The starting design is a nanobody modelled against a largely helical face of an anti-sigma factor antagonist from Paracoccaceae, possibly a single domain of that protein.

Target: MEFDINASDGATIITVQAARIDAAVAIRFKDLMQEATDGLDGRIILDLTQVDFIDSSGLGAIVASMKQLQPGQKLELASLNTNVDKVFRLTRMDTVFPIHNDIRTAVSSHAG

Starting nanobody: EVQLVESGGGLVQAGGSLRLSCVASGITGPILLLAWYRQPPGNERDWVATILGDFTFYADSVKGRFTVSRDNAKNTLYLQMNSLEPEDTATYYCWDFEHQIWGQGTLVTVSS

The two are predicted to dock like this:
């Protein structure tokens, strides 16, 4: 599991380069998130375009990463496919995170 | 075979309190995500609260009144319900996301 990190219009885009965020990679995911977000300000958009599966350990890792953020940082999600979106809806984690259809929409939703 | 058994329901006057329990059995690994749902008479099942690891989340209608917790040594999820209102009348269900199973429910009736 690796991250691709890019800046766009005042946001940091973190692309998760893995098909699964599950128990096997939950610790690695948290470590990568901590490294990627350390010292950043503002919006952090997690691009889930490549992710097909998330279990409860993966959800826990995402929540833990959000809770580690400093005041002034905000974690948002983007590009959930149908299977992953269902996980967030069934667990009601869709009430916890801003979720955008794609990166373009996510970045433009705070234009100004 | 994981099984969930709710208990602690009953009749209570408005403004009162109840504590619900959900005991999980048949577990072969950690249960990270458990939730409480409720089904009011003649209505659909509504989300109440989620516990994911050490993190807790609540529906807006119960925030500040309900507290979810767990005792991992007993594999038991709790729902402490305070300041109960007649609108809280429902059958309360425990849900395990990982195994996609529900308990049989426990009835809470709040009288005015």
């Amino acid at each position: 599991m690796e991250f691709d990190i890019n800046a766009s219009d005042g946001a940091t885009i973190i692309t998760v380069q893995a098909a699964r965020i599950d128990a096997a990679v939950a610790i690695r995911f948290k470590d990568l998130m901590q490294e990627a977000t350390d010292g950043l300000d503002g919006r952090i958009i997690l691009d889930l375009t490549q992710v097909d599966f998330i279990d409860s350990s993966g959800l826990g890792a995402i929540v833990a990463s959000m809770k580690q953020l400093q005041p002034g940082q905000k974690l948002e999600l983007a590009s959930l496919n149908t299977n992953v979106d269902k996980v967030f809806r069934l667990t009601r984690m869709d009430t916890v995170f801003p979720i955008h259809n794609d990166i373009r929409t996510a970045v433009s939703s705070h234009a100004g | 075979e994981v099984q969930l058994v709710e208990s602690g329901g009953g009749l209570v006057q408005a403004g009162g309190s109840l504590r619900l329990s959900c005991v999980a059995s048949g577990i072969t690994g950690p249960i990270l995500l458990l939730a409480w749902y409720r089904q009011p008479p003649g209505n659909e099942r509504d989300w109440v609260a989620t516990i994911l690891g050490d993190f807790t989340f609540y529906a807006d209608s119960v925030k500040g009144r309900f507290t979810v917790s767990r005792d991992n040594a007993k594999n038991t999820l709790y729902l402490q319900m305070n300041s109960l209102e007649p609108e809280d009348t429902a059958t309360y269900y425990c849900w395990d996301f990982e195994h996609q199973i529900w308990g049989q429910g426990t009835l809470v009736t709040v009288s005015s």

Numbering is sequential along each chain, not by an antibody scheme. In CDR1, Leu32 rests on target Ser56 and Ser57, and Leu33 on target Thr91. CDR2 lays Thr50, Leu52, Phe55 and Phe57 over a mostly hydrophobic stretch that includes the target's Leu59, Gly60, Val63, Met93 and Val96. From CDR3, Trp95 and Phe97 cover target Leu90 and Val87, while Glu98 hydrogen-bonds to target Ser56. Framework Tyr37 and Trp47 meet target Leu90 and Arg92, respectively.

Every structure and binding verdict here is computed, not measured. Each step makes replacements in the reference, the best design up to that point.

## Step 1: W95M and F97Y

With W95M and F97Y, the nanobody is predicted to bind more loosely. Met95 only grazes target Leu90, which the tryptophan covered. Tyr97 keeps target Val87 and Thr91 and picks up Leu90, but leaves Asp55 and Ser56. Binder Thr50 gains a backbone hydrogen bond to target Thr91, while binder Leu32 loses target Ser57. Poorer CDR3 packing may outweigh the new bond. The starting design remains the reference.

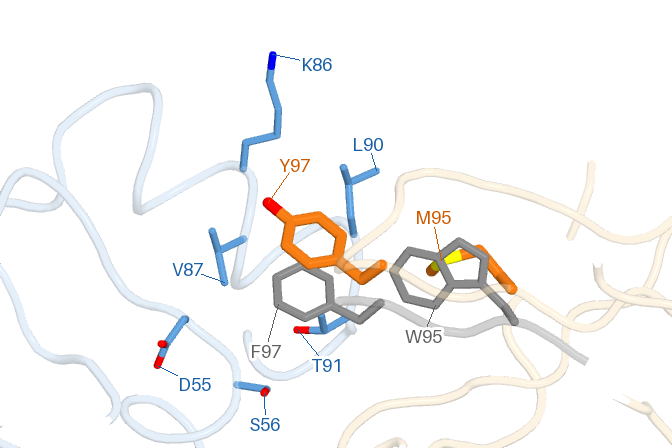
W95M and F97Y near target Ser56, Val87, Leu90 and Thr91, with old side chains gray, new ones orange and target residues blue. Each close-up shows one of several predicted models, with close polar atoms joined by dashes; some don't hold up in repeat predictions, and the text doesn't count them.

## Step 2: F55L and F57G

Modelling F55L with F57G suggests much poorer binding, and yields no reliable pose. Phe55 lay against target Val63, Ala64 and Lys67, and Phe57 against target Val63, Met93 and Val96. Removing both rings probably strips too much cover from this patch, and neither replacement is kept.

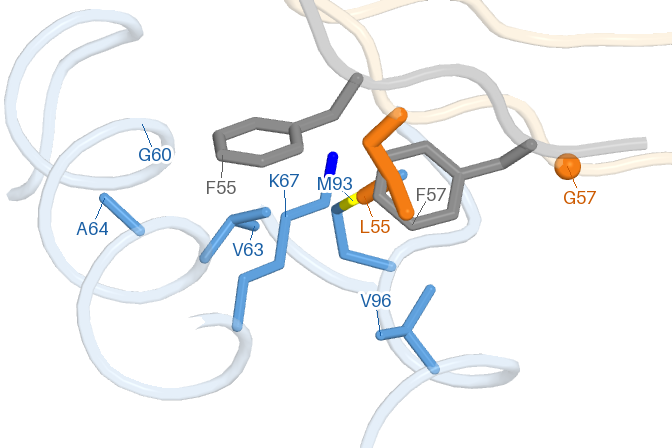
F55L and F57G beside target Val63, Lys67, Met93 and Val96.

## Step 3: P30Y and F97Q

My read on P30Y with F97Q is a large predicted loss in affinity. The complex cannot be placed with confidence. Pro30 had no consistent target contact but may shape CDR1, while glutamine puts a polar amide where Phe97 met target Val87 and Thr91. Either could be responsible, and both are dropped.

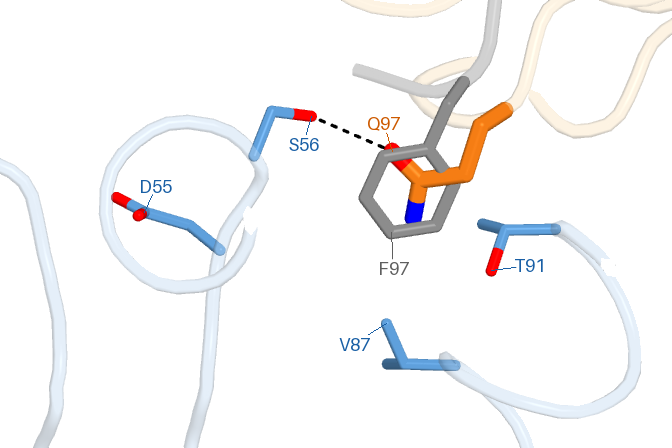
F97Q beside target Asp55, Ser56, Val87 and Thr91.

## Step 4: F55E and F97M

Given F55E and F97M, the computed binding is far looser. Glu55 forms a salt bridge with target Lys67 but abandons Val63 and Ala64. Met97 trades target Thr91 for Leu59. An exposed ion pair probably cannot repay the loss of two rings, so the reference stands.

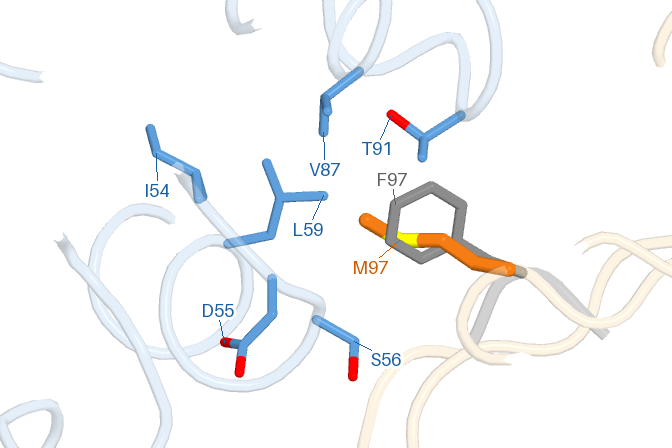
F97M among target Asp55, Ser56, Leu59, Val87 and Thr91.

## Step 5: F55R

The prediction for F55R points to much poorer binding. Arginine still reaches target Ala64 and Lys67 but lets go of Val63. It probably suffers both from uncovering the valine and from bringing a positive charge near the lysine. Phe55 stays.

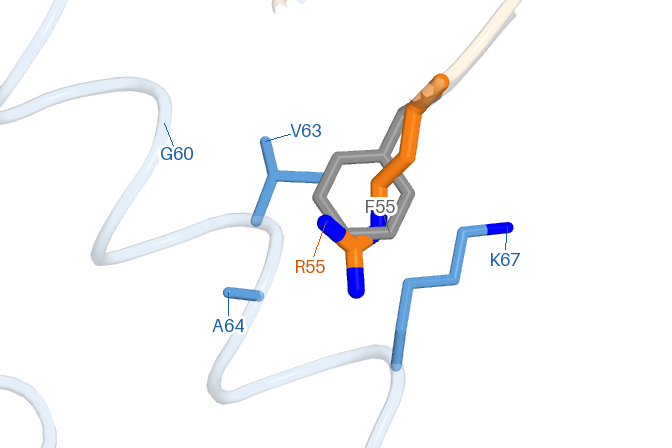
F55R beside target Val63, Ala64 and Lys67.

## Step 6: L52A

I read L52A as a steep drop in predicted affinity, with no dependable pose. Leu52 sat against target Leu59 and Gly60. Glycine leaves a shallow hollow on a helix, which leucine can fill and alanine is probably too short to reach. The leucine is retained.

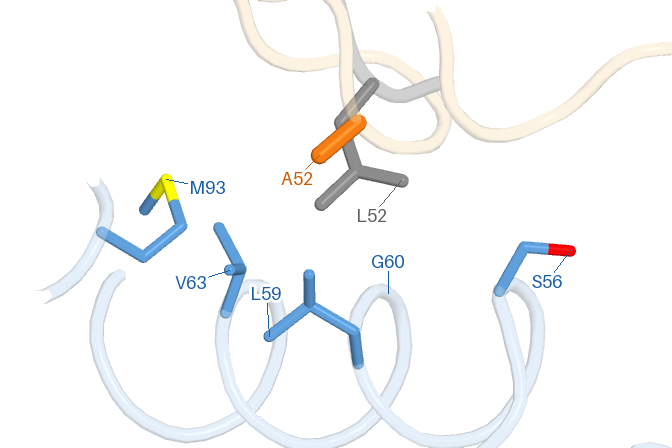
L52A facing target Leu59, Gly60 and Val63.

## Step 7: L32G and F55Q

L32G with F55Q is expected to bind far more loosely. Gly32 hardly reaches target Ser56 and misses Ser57. Gln55 still touches target Val63 and Lys67, but offers less nonpolar surface than the ring. Binder Glu98 gains a hydrogen bond to the backbone of target Ser56, apparently too little compensation. The pair is discarded.

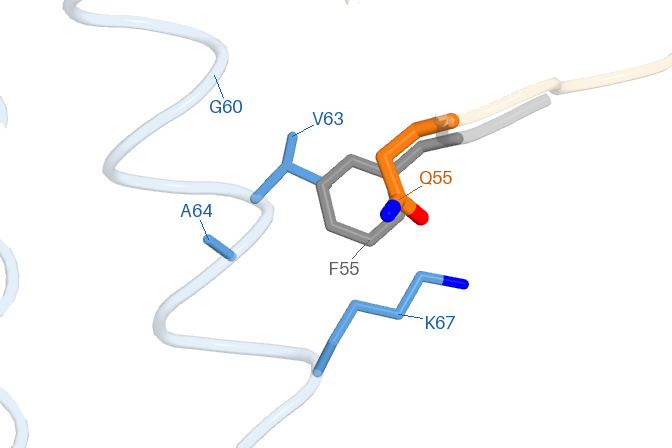
F55Q beside target Val63, Ala64 and Lys67.

## Step 8: F55W and F57Y

Modelling F55W with F57Y suggests better binding. Trp55 keeps target Val63 and exchanges Ala64 and Lys67 for Met66, Met93 and Val96. Tyr57 leaves target Val63, holds Met93 and Val96, and extends to Thr91 and Arg92, hydrogen-bonding to the Thr91 backbone. The rings seem to share the patch more effectively, though this step cannot apportion the credit. This design becomes the reference.

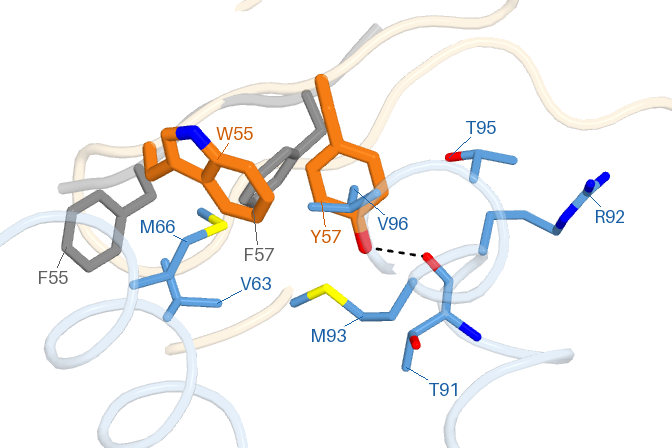
F55W and F57Y against target Val63, Met66, Thr91, Arg92, Met93 and Val96.

## Step 9: L33F and Y57H

For L33F with Y57H, my read is a large loss in computed affinity. Phe33 adds target Leu59 to its Thr91 contact. His57 hydrogen-bonds to target Thr95 and the Arg92 backbone, but loses the Thr91 bond and keeps only Val96 of the tyrosine's packing partners. Binder Trp95 and Phe97 also lose target Leu90 and Thr91, respectively. The new bonds seem a poor trade for that packing, and both replacements are dropped.

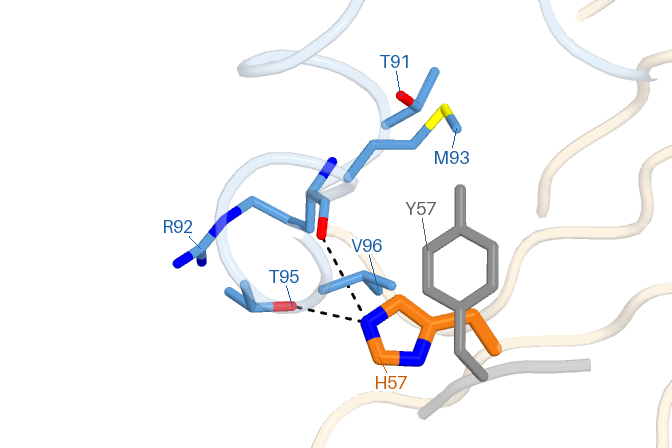
Y57H beside target Thr91, Arg92, Met93, Thr95 and Val96.

## Step 10: L33Y

With L33Y, binding is predicted to be far looser, and the model finds no convincing arrangement. Leu33 touched target Thr91 in the midst of the interface, where a bulky ring with a hydroxyl may simply not fit. Leu33 remains.

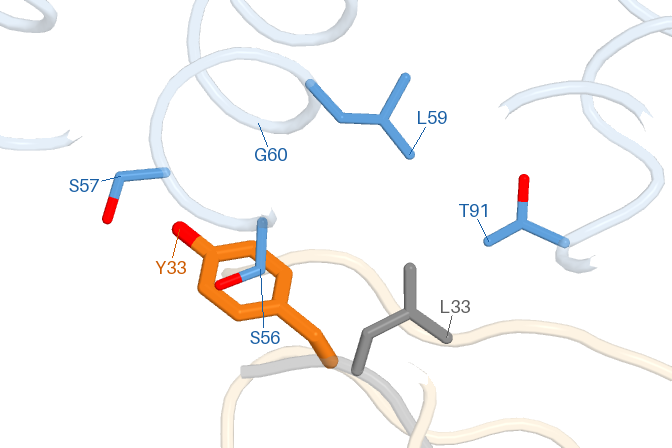
L33Y near target Ser56, Leu59, Gly60 and Thr91.

## Step 11: L32I and L52M

The calculation for L32I with L52M indicates much poorer binding. Ile32 keeps target Ser56 but loses Ser57. Met52 preserves the leucine's contacts with target Leu59, Gly60 and Val63 and adds Met93, while binder Glu98 is no longer close to the like-charged target Asp55. These contacts do not explain so large a decline. Both leucines stay.

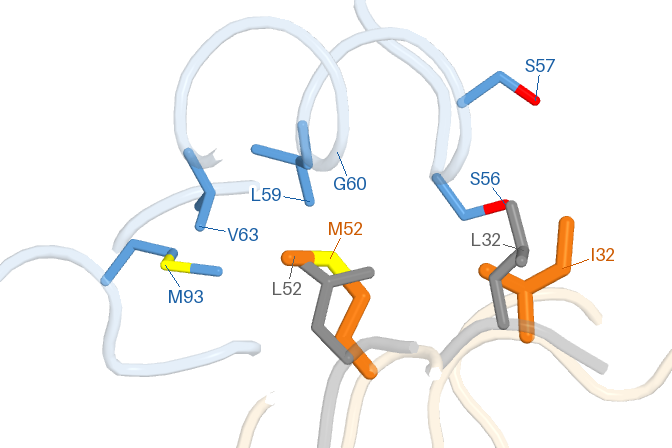
L32I and L52M along target Ser56, Ser57, Leu59, Gly60, Val63 and Met93.

## Step 12: L52R and Y57F

I take L52R with Y57F as a severe loss in predicted affinity, with no trustworthy pose. Arginine brings a charge to the nonpolar site around target Leu59 and Val63, and Phe57 lacks the hydroxyl to bond with target Thr91. Since the starting design accommodated Phe57, I suspect the arginine, although it is not tested alone. The reference is unchanged.

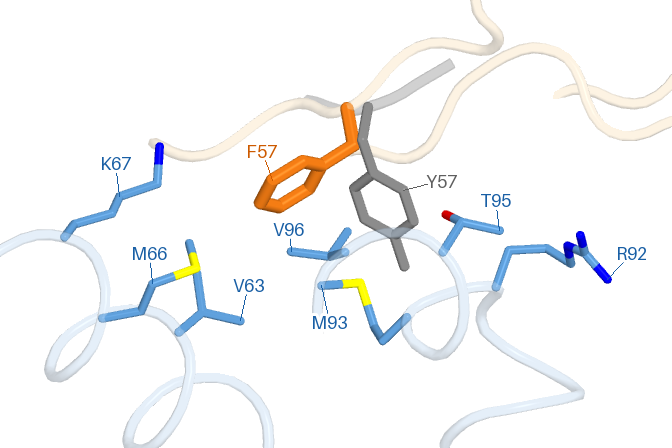
Y57F near target Val63, Arg92, Met93 and Val96.

## Step 13: L32P and W55I

Carrying L32P and W55I, the nanobody is modelled as binding far more loosely. Pro32 holds target Ser56 but not Ser57, and may constrain CDR1. Ile55 touches target Val63 and Lys67 but gives up Met66, Met93 and Val96, so a short branched chain seems unable to span the patch. Neither is carried forward.

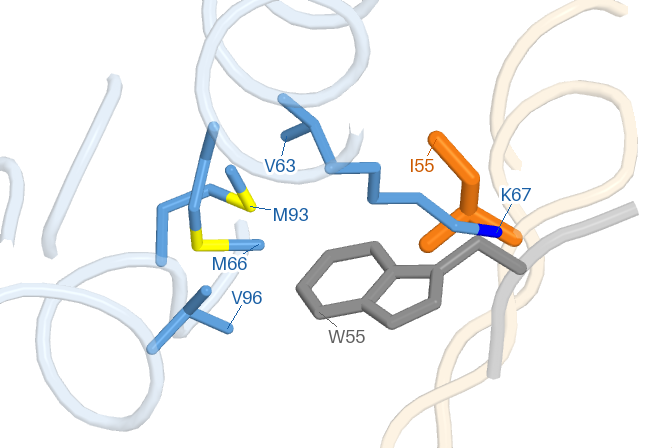
W55I beside target Val63, Met66, Lys67, Met93 and Val96.

## Step 14: Y57E

Modelling Y57E suggests much poorer binding. Glutamate retains only target Val96, losing Thr91, Arg92, Met93 and the backbone hydrogen bond. It forms no salt bridge with target Arg92, and a new bond from binder Glu98 to the target's Ser56 backbone does not rescue it. The site appears to need the ring, so Tyr57 stays.

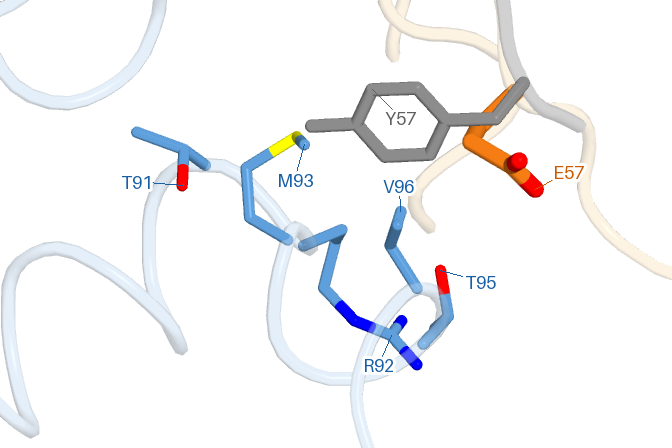
Y57E beside target Thr91, Arg92, Met93 and Val96.

## Step 15: W55D

My read on W55D is a sharp fall in predicted affinity. The binder's new aspartate pairs with target Lys67 but leaves all of the tryptophan's hydrophobic partners. Binder Tyr57 loses its bond to target Thr91 and its contact with Arg92, though binder Glu98 gains one to the target's Ser56 backbone. The ring at 55 may therefore also support its neighbour. The aspartate is rejected.

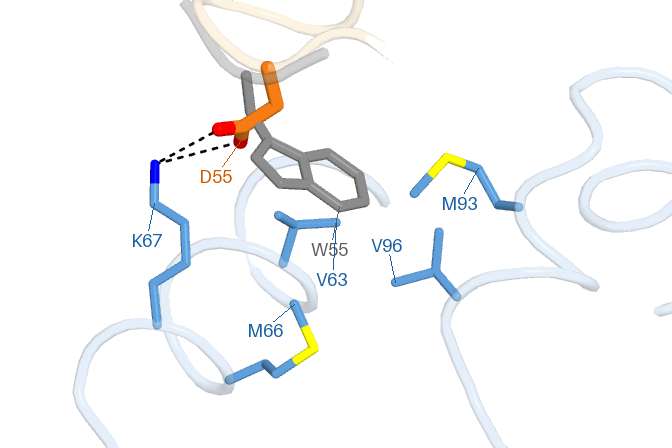
W55D near target Val63, Met66, Lys67, Met93 and Val96.

## Step 16: L52T and W95G

L52T with W95G is predicted to bind far more loosely, and no pose is well supported. Threonine is shorter and more polar than the leucine that met target Leu59, Gly60 and Val63, and glycine removes the indole from target Leu90. Either loss could unseat the nanobody, and the reference holds.

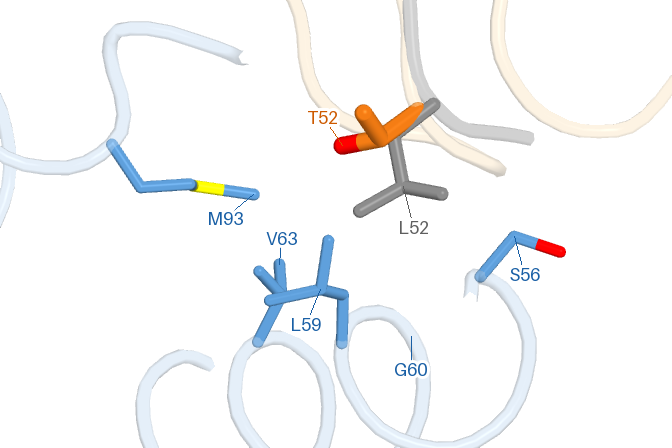
L52T, laid onto the earlier design's pose, near target Leu59, Gly60 and Val63.

## Step 17: W55F

The prediction for W55F points to better binding. Phenylalanine keeps all of the tryptophan's partners, target Val63, Met66, Met93 and Val96, and adds Lys67. The smaller ring probably fits more comfortably beside binder Tyr57. This becomes the reference, and because it restores the original Phe55, it isolates F57Y as the source of the predicted gain over the start.

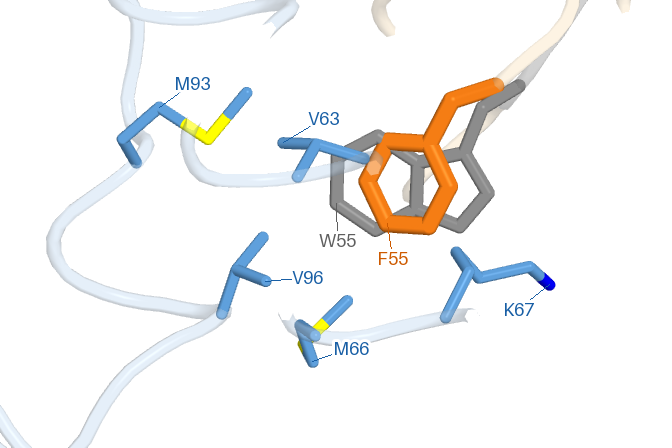
W55F against target Val63, Met66, Lys67, Met93 and Val96.

## Step 18: E98K

I read E98K as a loss in predicted affinity. Glu98 hydrogen-bonded to target Ser56, whereas lysine finds no lasting partner, not even the neighbouring target Asp55. Binder Leu33 gains target Ser56, but binder Tyr57 loses packing against target Thr91. The missing hydrogen bond is a likely cause, and Glu98 is kept.

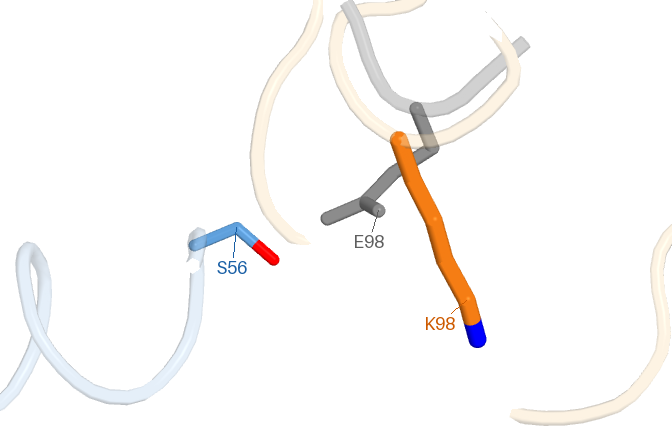
E98K beside target Ser56.

## The resulting design

The best design overall is that of step 17. It differs from the start only by F57Y, is predicted to bind better, and has a confidently modelled interface.

Final nanobody: EVQLVESGGGLVQAGGSLRLSCVASGITGPILLLAWYRQPPGNERDWVATILGDFTYYADSVKGRFTVSRDNAKNTLYLQMNSLEPEDTATYYCWDFEHQIWGQGTLVTVSS

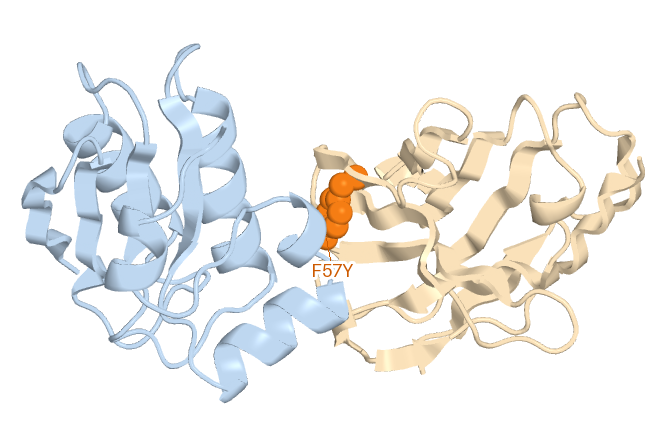
The whole final complex, with the target pale blue, the binder pale orange and the side chain that differs from the start as orange spheres.

## What this target wants

The predictions favor two aromatic rings from CDR2. At binder position 55, phenylalanine does best over the target's Val63, Met66, Met93 and Val96, with tryptophan tolerated. At 57, tyrosine combines hydrophobic packing with a hydrogen bond to the target's Thr91 backbone. Leucine suits 52, against target Leu59 and Gly60, and 33, against target Thr91, while glutamate at 98 supplies a hydrogen bond to target Ser56. Binder Leu32, Trp95 and Phe97 also look worth keeping, though they were only replaced in combination.

The computed results argue against shrinking position 52, putting a bulky ring at 33, reversing the charge at 98, or exchanging either CDR2 ring for a charged side chain, even one that makes a salt bridge with target Lys67.